Tuning a nanobody against a bacterial nucleotidyltransferase domain

The target is a nucleotidyltransferase domain-containing protein from the Terrabacteria group, and the sequence here may be just one domain of it. The site lies mostly on helices and a loop near its C-terminal end, with some strand residues alongside. The binder is a 123-residue nanobody (VHH).

Target sequence: MISLIDAKTLNADEIAWLQEVYRTILRHIPHARLILYGSTARGSRTPESDYDLIVLTPQPLPPALRDMVRAEIYDIELTHNLVLSILFLDVAEWERLRCWQHPFWHNVSREGIVIE

Starting nanobody: QVQLQESGGGLVQAGGSLRLSCAASERLFSTYYMGWFRQAPGREREFLAQIDWSGGSTYYAESVKDRTTISRDNAKNTVYLEMNNLNADDTGIYFCAALRFSRRGNSRLLFYWGQGTQVTVSS

Computed backbone of the complex, before any changes:
Amino acid sequence: MISLIDAKTLNADEIAWLQEVYRTILRHIPHARLILYGSTARGSRTPESDYDLIVLTPQPLPPALRDMVRAEIYDIELTHNLVLSILFLDVAEWERLRCWQHPFWHNVSREGIVIE
Amino acid sequence: QVQLQESGGGLVQAGGSLRLSCAASERLFSTYYMGWFRQAPGREREFLAQIDWSGGSTYYAESVKDRTTISRDNAKNTVYLEMNNLNADDTGIYFCAALRFSRRGNSRLLFYWGQGTQVTVSS
């Protein structure tokens, strides 16, 4: 994975609203991480493509808190005319994918952009 | 709830072969990735092999890929591991595992371990 500032596949507008999404997440989930993956991270995005995001939480996320965070992110989607595909995982689930060597874990680890 | 039971472990000679089976108590077995792991004393569990739900795609840890085969029989709810050219470093407890993961929406990751079977390679 690479940092957001080193990513060459994102423009200034994308960087700005990605950081807004991350700040929204951090207001509710301290120490969460946000990772962009998929076609946009690879630089193969089309205008109709979703932005694929992982919210990595230090502990399992209660459904009510997840739904609240998603609702706040939805406001960002409306403001910027975006489609975000958001996957919430906790660190234990991520570690299980790593131990399994799951193809999803490999792809994200290779191409993912950490939002900071 | 998925229950997994390994069989086929025991004592094997160095240079020999290991043939393990894992029976699953899950009617939706064909929706799970299946995998094999092992654990030597004092070490973390080590991934060995995985096979997708249909058996069409497999993946192996680099350290064992040249001598290892994973396969599955969805009609019998069973996954198999074959490993050749065993050495003392292959001694450990071998675990079957099941994983179901979906990226769509509010997807859920389901992950289950088998009970484990001891394999001991005599030098």

Numbering runs sequentially along each chain, so it differs from standard antibody schemes. All structures and binding changes here are computed, not measured. Each round makes replacements in the template, meaning the best design so far, and is judged against it.

1. We begin with p.Gly35Trp in CDR1, where the glycine only grazes target Trp100. For this replacement, the model expects binding to fall. The variant has no reliable docked structure, so there are no new contacts to read. Target Trp100 is already surrounded by binder Tyr33, Phe37, Phe47, Gln50, Ala97, Leu99 and Phe111. The glycine probably leaves room in that pocket, which a second tryptophan would take up. The starting design remains the template.

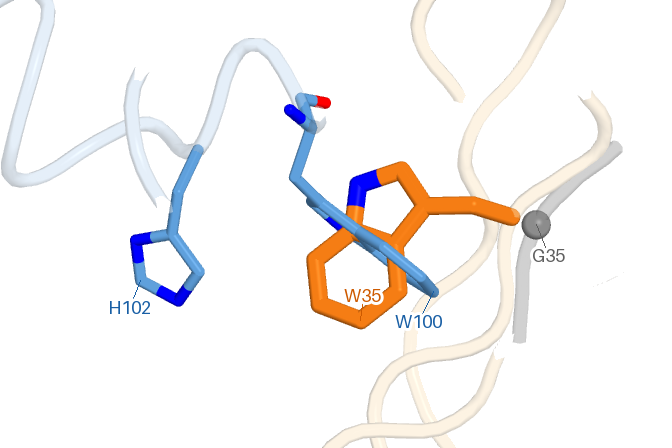
Binder p.Gly35Trp, laid onto the earlier pose near target Trp100 and His102, with the old residue gray, the new one orange and the target's residues blue. Here and below, any dashes link polar atoms that lie close in one sampled model; the text follows the consensus of the predictions, so the two can differ.

2. In CDR2, p.Tyr59Asn replaces a ring that rests against target Gln101. For this variant, the interface is predicted to bind about as well as before. The shorter asparagine hardly reaches Gln101, which suggests that this packing contributes little in the starting design. With nothing gained, Tyr59 stays.

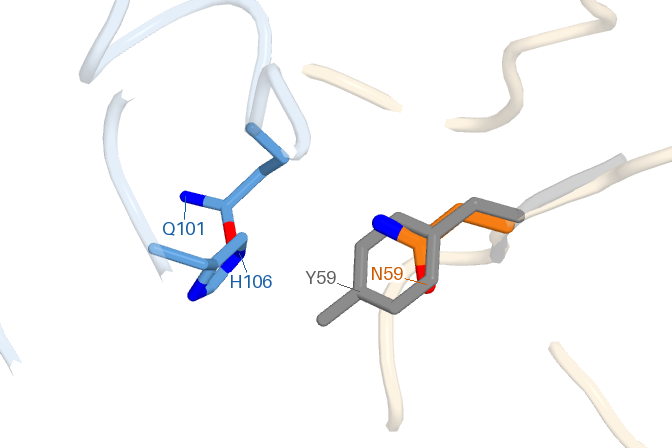
Binder p.Tyr59Asn with target Gln101 and His106.

3. The pair p.Asn106Phe/p.Leu109Gly is in CDR3, where Asn106 lies against target Arg66 and Leu109 against target Leu97. The variant's engagement with the target likely fades, and the model cannot place it with confidence. Glycine gives up a leucine-to-leucine contact and makes the backbone more flexible, while phenylalanine puts a bulky ring beside a charged residue. Either could be responsible, and neither is kept.

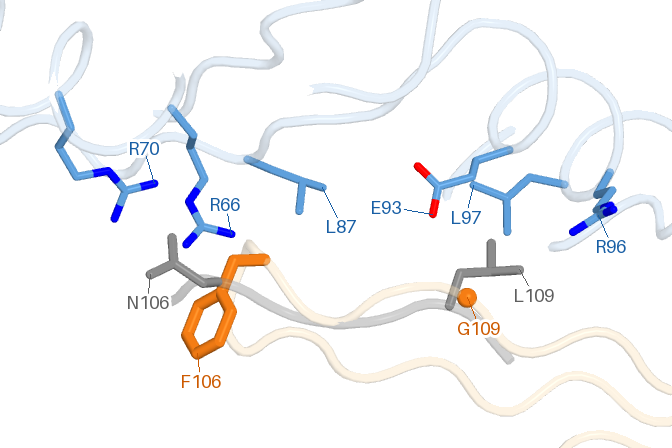
Binder p.Asn106Phe/p.Leu109Gly, laid onto the earlier pose, with target residues including Arg66, Glu93, Arg96 and Leu97.

4. Binder Phe101, in CDR3, sits on a hydrophobic patch formed by target Leu87, Leu97 and Phe104. It is changed by p.Phe101Glu, and what follows for binding is a predicted impairment. No dependable pose emerges. Burying a carboxylate among nonpolar side chains means stripping off its water with little in return, which is the likely problem. The template keeps phenylalanine.

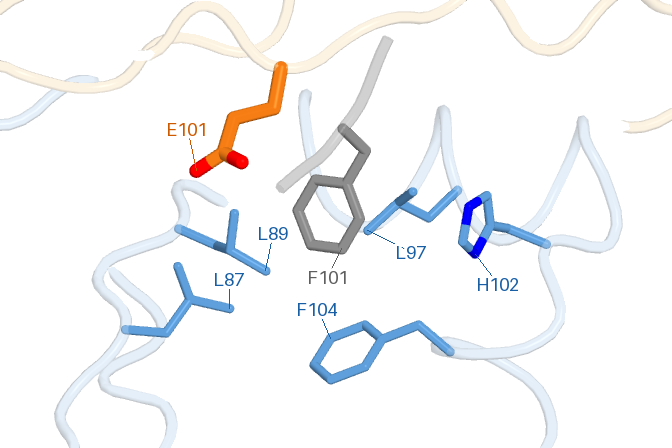
Binder p.Phe101Glu, laid onto the earlier pose, with target residues including Leu87, Leu97 and Phe104.

5. At the same position, p.Phe101Tyr adds a hydroxyl to the ring that contacts target Leu87, Leu97 and Phe104. This variant's modelled grip on the target is looser than before, and its placement is again uncertain. Aromatic character alone is evidently not enough. The patch may offer neither space nor a hydrogen-bond partner for the hydroxyl, so Phe101 stays.

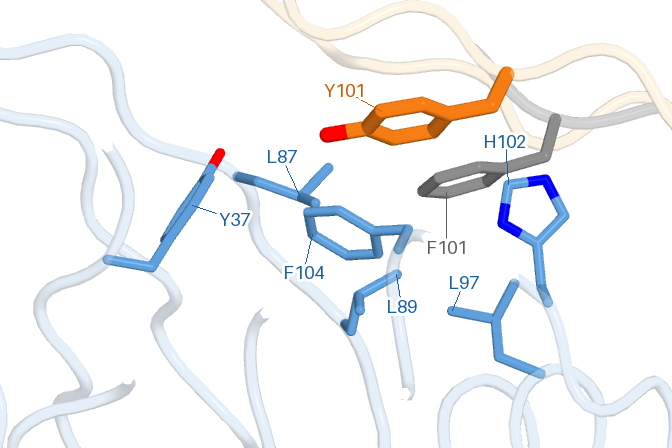
Binder p.Phe101Tyr with target residues including Tyr37, Leu87, Leu97 and Phe104.

6. Back in CDR1, p.Tyr33Phe removes the hydroxyl from a ring that leans on target Trp100. For this replacement, the model expects binding to rise. Phe33 retains the Trp100 contact and also reaches target His102 and Pro103. Elsewhere, binder Tyr59 picks up a hydrogen bond to target Gln101 and packing against target His106. A plausible reading is that the plain ring settles closer to the target's loop and lets its neighbours seat better. This variant becomes the template.

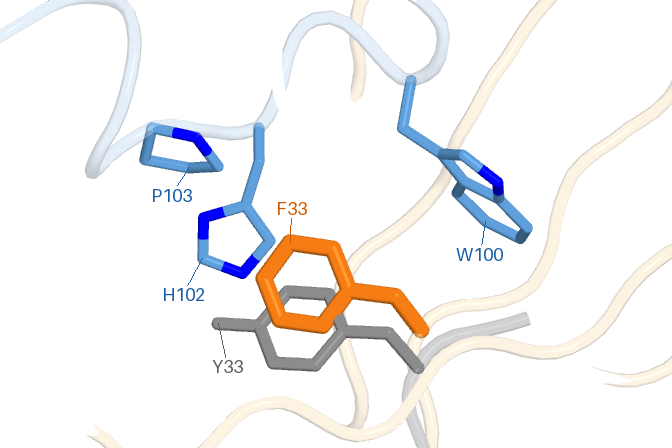
Binder p.Tyr33Phe with target Trp100, His102 and Pro103.

7. In the new template, CDR2 residue Gln50 hydrogen-bonds to the backbone of target Gln101. For the p.Gln50Met variant, the computed interface binds essentially no differently. Methionine cannot make that bond and lies against target Trp100 instead. Binder Phe37 gains a contact with target Cys99, and binder Arg103 gains a hydrogen bond to target Tyr37 and a salt bridge to target Asp52. Meanwhile binder Phe47 loses its packing on Gln101, and binder Tyr59 loses both contacts it gained in round 6. The gains and losses appear to cancel, and the template is unchanged.

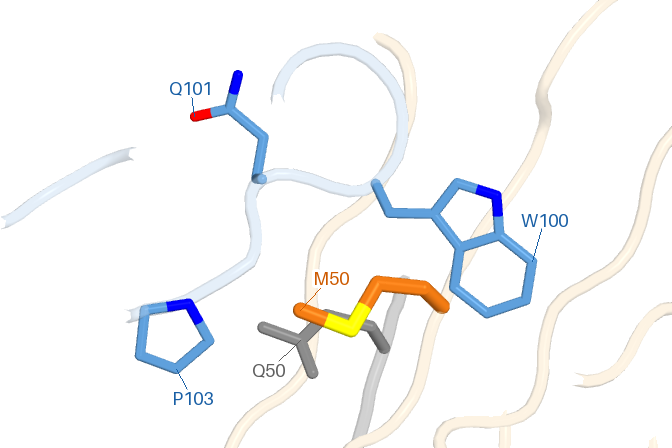
Binder p.Gln50Met with target Trp100, Gln101 and Pro103.

8. The pair p.Gln50His/p.Ser107Gly replaces that same glutamine, bonded to the backbone of target Gln101, and a CDR3 serine that brushes target Leu87 and Phe88. The variant's engagement with the target likely intensifies, and by a large margin. His50 both packs against target Trp100 and hydrogen-bonds to its backbone, a combination that suits a compact ring with polar nitrogens. Gly107 makes no persistent contact, though it could let CDR3 adopt a more comfortable shape. Neither replacement is tested alone, so the credit belongs to the pair. Both go into the template.

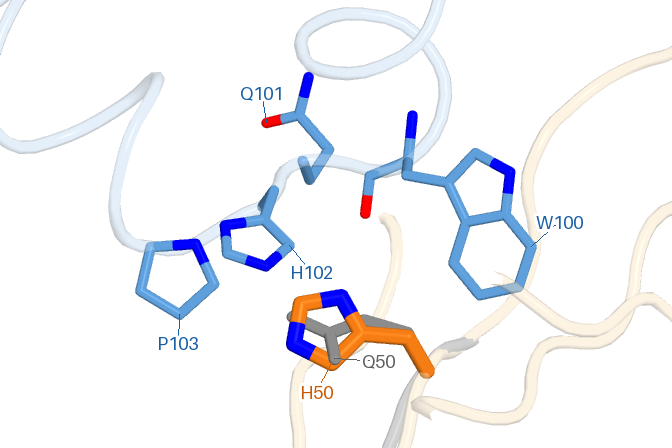
Binder p.Gln50His with target Trp100, Gln101, His102 and Pro103.

9. Binder Leu99, in CDR3, forms part of the wall around target Trp100. It is changed by p.Leu99Ser, and the predicted result is a severe impairment of binding. The model finds no convincing arrangement for the complex. A small polar serine would probably leave a gap where the leucine covers the indole ring, so the replacement is dropped.

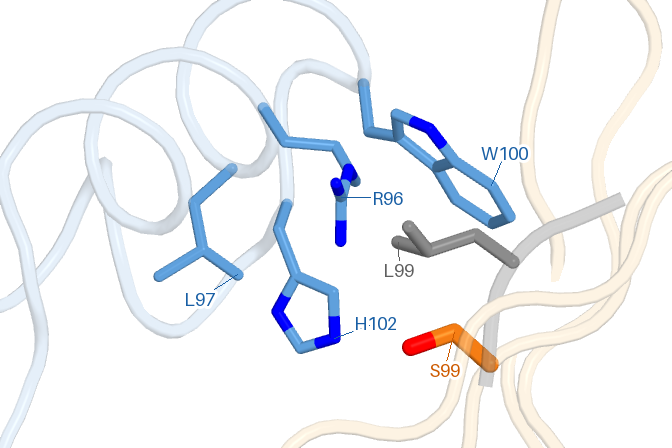
Binder p.Leu99Ser with target Arg96, Leu97, Trp100 and His102.

10. With p.Leu109Arg/p.Phe111Asp, two hydrophobic CDR3 residues become charged. In the template, Leu109 contacts target Glu93, Arg96 and Leu97, and Phe111 covers target Arg96 and Trp100. The variant's predicted grip is much looser than before. Arg109 forms a salt bridge with Glu93, but it also comes close to the positive Arg96 and no longer packs on Leu97. Asp111 scarcely contacts Trp100. Binder Arg103 gains a salt bridge to target Asp52, while binder Tyr59 loses its hydrogen bond to target Gln101. The new ion pairs apparently cannot make up for the lost packing and the repulsion, though the damage cannot be divided between the two replacements. Both are discarded.

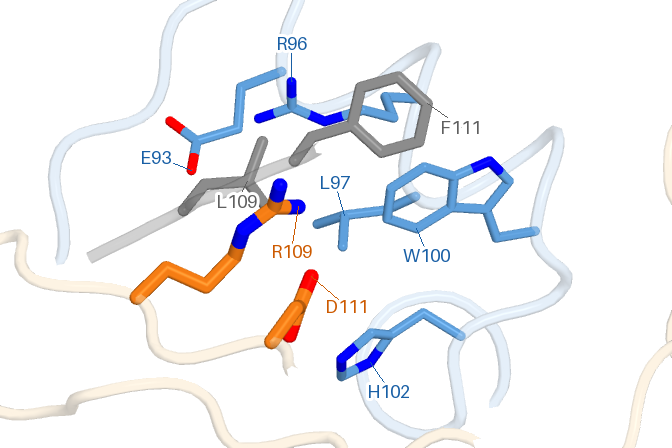
Binder p.Leu109Arg/p.Phe111Asp with target residues including Glu93, Arg96, Leu97 and Trp100.

11. Next is p.Phe101His, at a ring that now rests on target Leu97 and Phe104. The model expects binding to fall sharply. Histidine keeps the Phe104 contact but loses Leu97. Packing also disappears between binder Phe33 and target Trp100, binder Tyr59 and target His106, and binder Arg103 and target Phe104. Glutamate, tyrosine and histidine all bring polar atoms to this spot, and all fare worse, which suggests that the patch prefers a purely nonpolar side chain. Phe101 is retained.

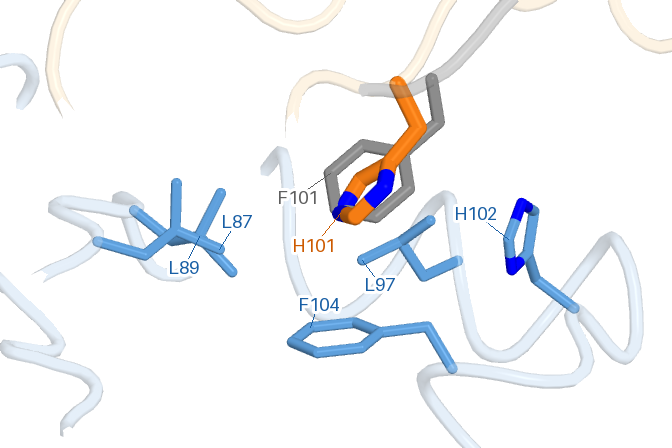
Binder p.Phe101His with target residues including Leu87, Leu97 and Phe104.

12. The pair p.His50Tyr/p.Arg103Phe replaces the histidine that packs and hydrogen-bonds at target Trp100, along with a CDR3 arginine that lies against target Phe104. For this variant, the interface is predicted to bind far worse, with no trustworthy pose. Tyrosine may be too long for the space beside Trp100, and phenylalanine lacks arginine's charge and flexibility. We cannot tell which matters more, and the template stays as it is.

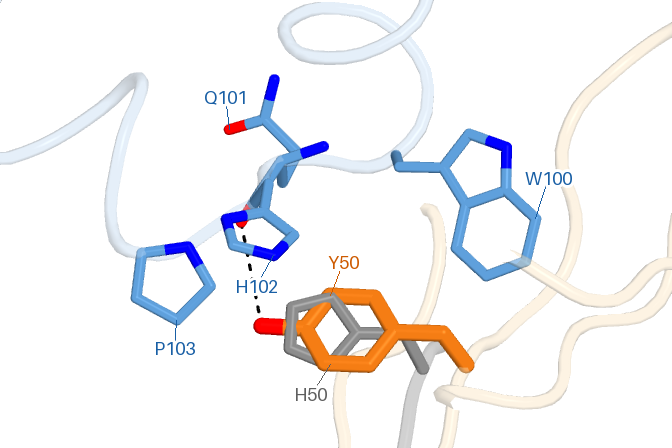
Binder p.His50Tyr with target Trp100, Gln101, His102 and Pro103.

13. In CDR3, p.Asn106Gln lengthens a side chain that makes only glancing contact with target Arg66 in the current template. The variant's engagement with the target likely fades. Gln106 does reach Arg66, packing against it and forming a hydrogen bond. However, binder Phe33 loses its packing on target Trp100, binder Tyr59 on target His106, and binder Arg103 on target Phe104. The new bond at the rim may pull the nanobody slightly away from its more central contacts. Asn106 stays.

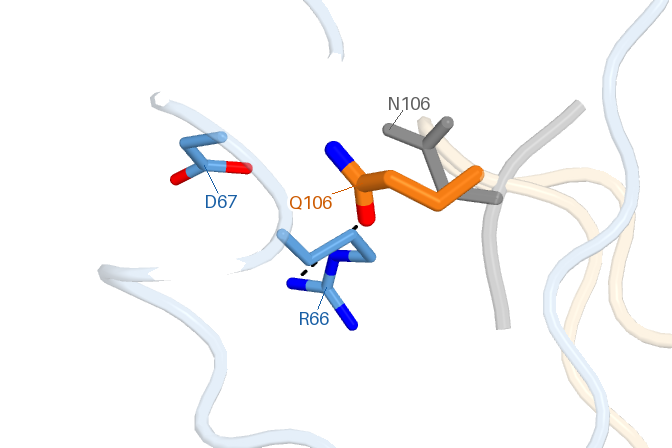
Binder p.Asn106Gln with target Arg66 and Asp67, the old binder laid onto the new pose.

14. The binder is changed by p.Arg103His, at the CDR3 residue that lies against target Phe104. What follows for binding is a modelled impairment. His103 has no lasting contact with the target, and binder Phe33 loses its packing on target Trp100. Arginine's long, flexible chain probably spans a distance that histidine cannot, although the contacts do not explain the effect on Phe33. Arginine is kept.

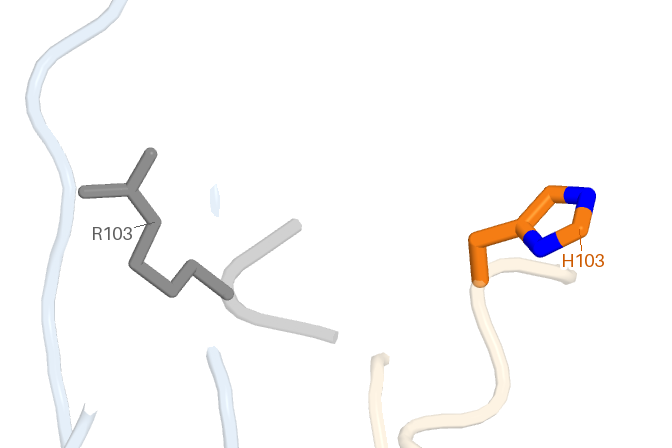
Binder p.Arg103His, with the old binder laid onto the new pose and no target residue close enough to be drawn.

15. With p.Leu99Trp, the leucine beside target Trp100 becomes a large aromatic residue. This variant's expected grip is far looser than before, and the model cannot settle on a pose. Tryptophan probably crowds the pocket. Together with the serine result, this suggests that position 99 needs a hydrophobic side chain of about leucine's size, and the template keeps it.

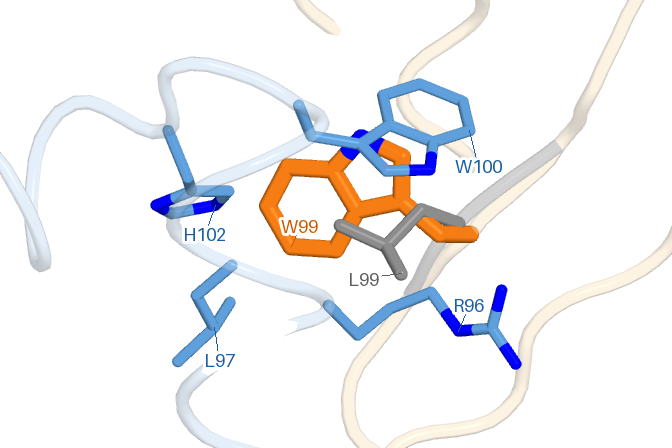
Binder p.Leu99Trp, laid onto the earlier pose, with target Arg96, Leu97, Trp100 and His102.

16. In p.Tyr59Leu/p.Leu99Trp, Leu99 again gives up its place against target Trp100, and so does a tyrosine at its own site, where it hydrogen-bonds to target Gln101 and packs on Gln101 and His106. The model expects binding to fall steeply, and it offers no reliable structure. Leucine cannot form the tyrosine's hydrogen bond, but p.Leu99Trp alone is already enough for a large predicted loss, so we learn little about position 59. Neither replacement is kept.

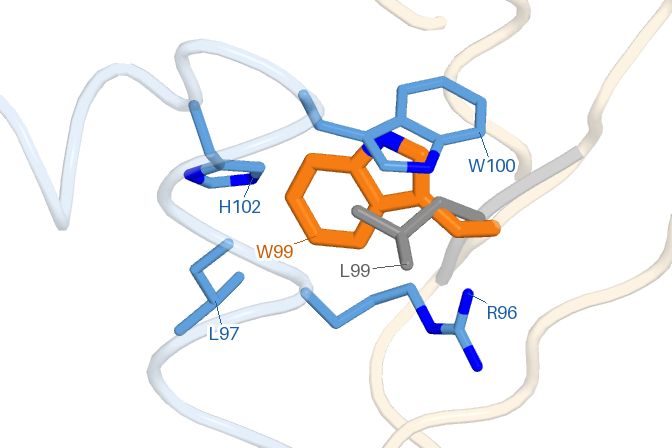
Binder p.Leu99Trp from the paired variant, laid onto the earlier pose, with target Arg96, Leu97, Trp100 and His102.

The best design overall is the round 8 template, carrying p.Tyr33Phe/p.Gln50His/p.Ser107Gly. It is predicted to bind far better than the starting nanobody, although confidence in its modelled interface is only moderate.

Final nanobody: QVQLQESGGGLVQAGGSLRLSCAASERLFSTYFMGWFRQAPGREREFLAHIDWSGGSTYYAESVKDRTTISRDNAKNTVYLEMNNLNADDTGIYFCAALRFSRRGNGRLLFYWGQGTQVTVSS

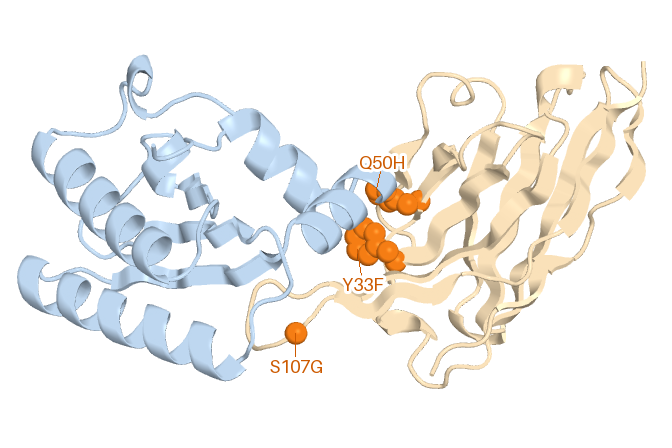
The whole final complex, with the target pale blue, the binder pale orange and the side chains that differ from the start shown as orange spheres.

So what does this target want? Above all, the predictions favor a snug, mostly hydrophobic pocket for target Trp100, built from binder Phe33, Phe37, Phe47, His50, Ala97, Leu99 and Phe111. They prefer phenylalanine to tyrosine at binder position 33, a medium-sized hydrophobic residue at 99 and free space at 35. His50, which combines packing with a backbone hydrogen bond, is favored together with Gly107.

Beside that pocket, the predictions favor a nonpolar ring at binder position 101 against target Leu97 and Phe104, the long Arg103 reaching Phe104, and Leu109 along the helix bearing target Glu93, Arg96 and Leu97. Binder Tyr59 contacts target Gln101 and His106 in the final model, but its importance is unsettled.

They argue against extra bulk around target Trp100, polar atoms at binder position 101, and exchanging the hydrophobic pair at 109 and 111 for charges. A new hydrogen bond or salt bridge at the edge does not appear to pay when central packing is lost along with it.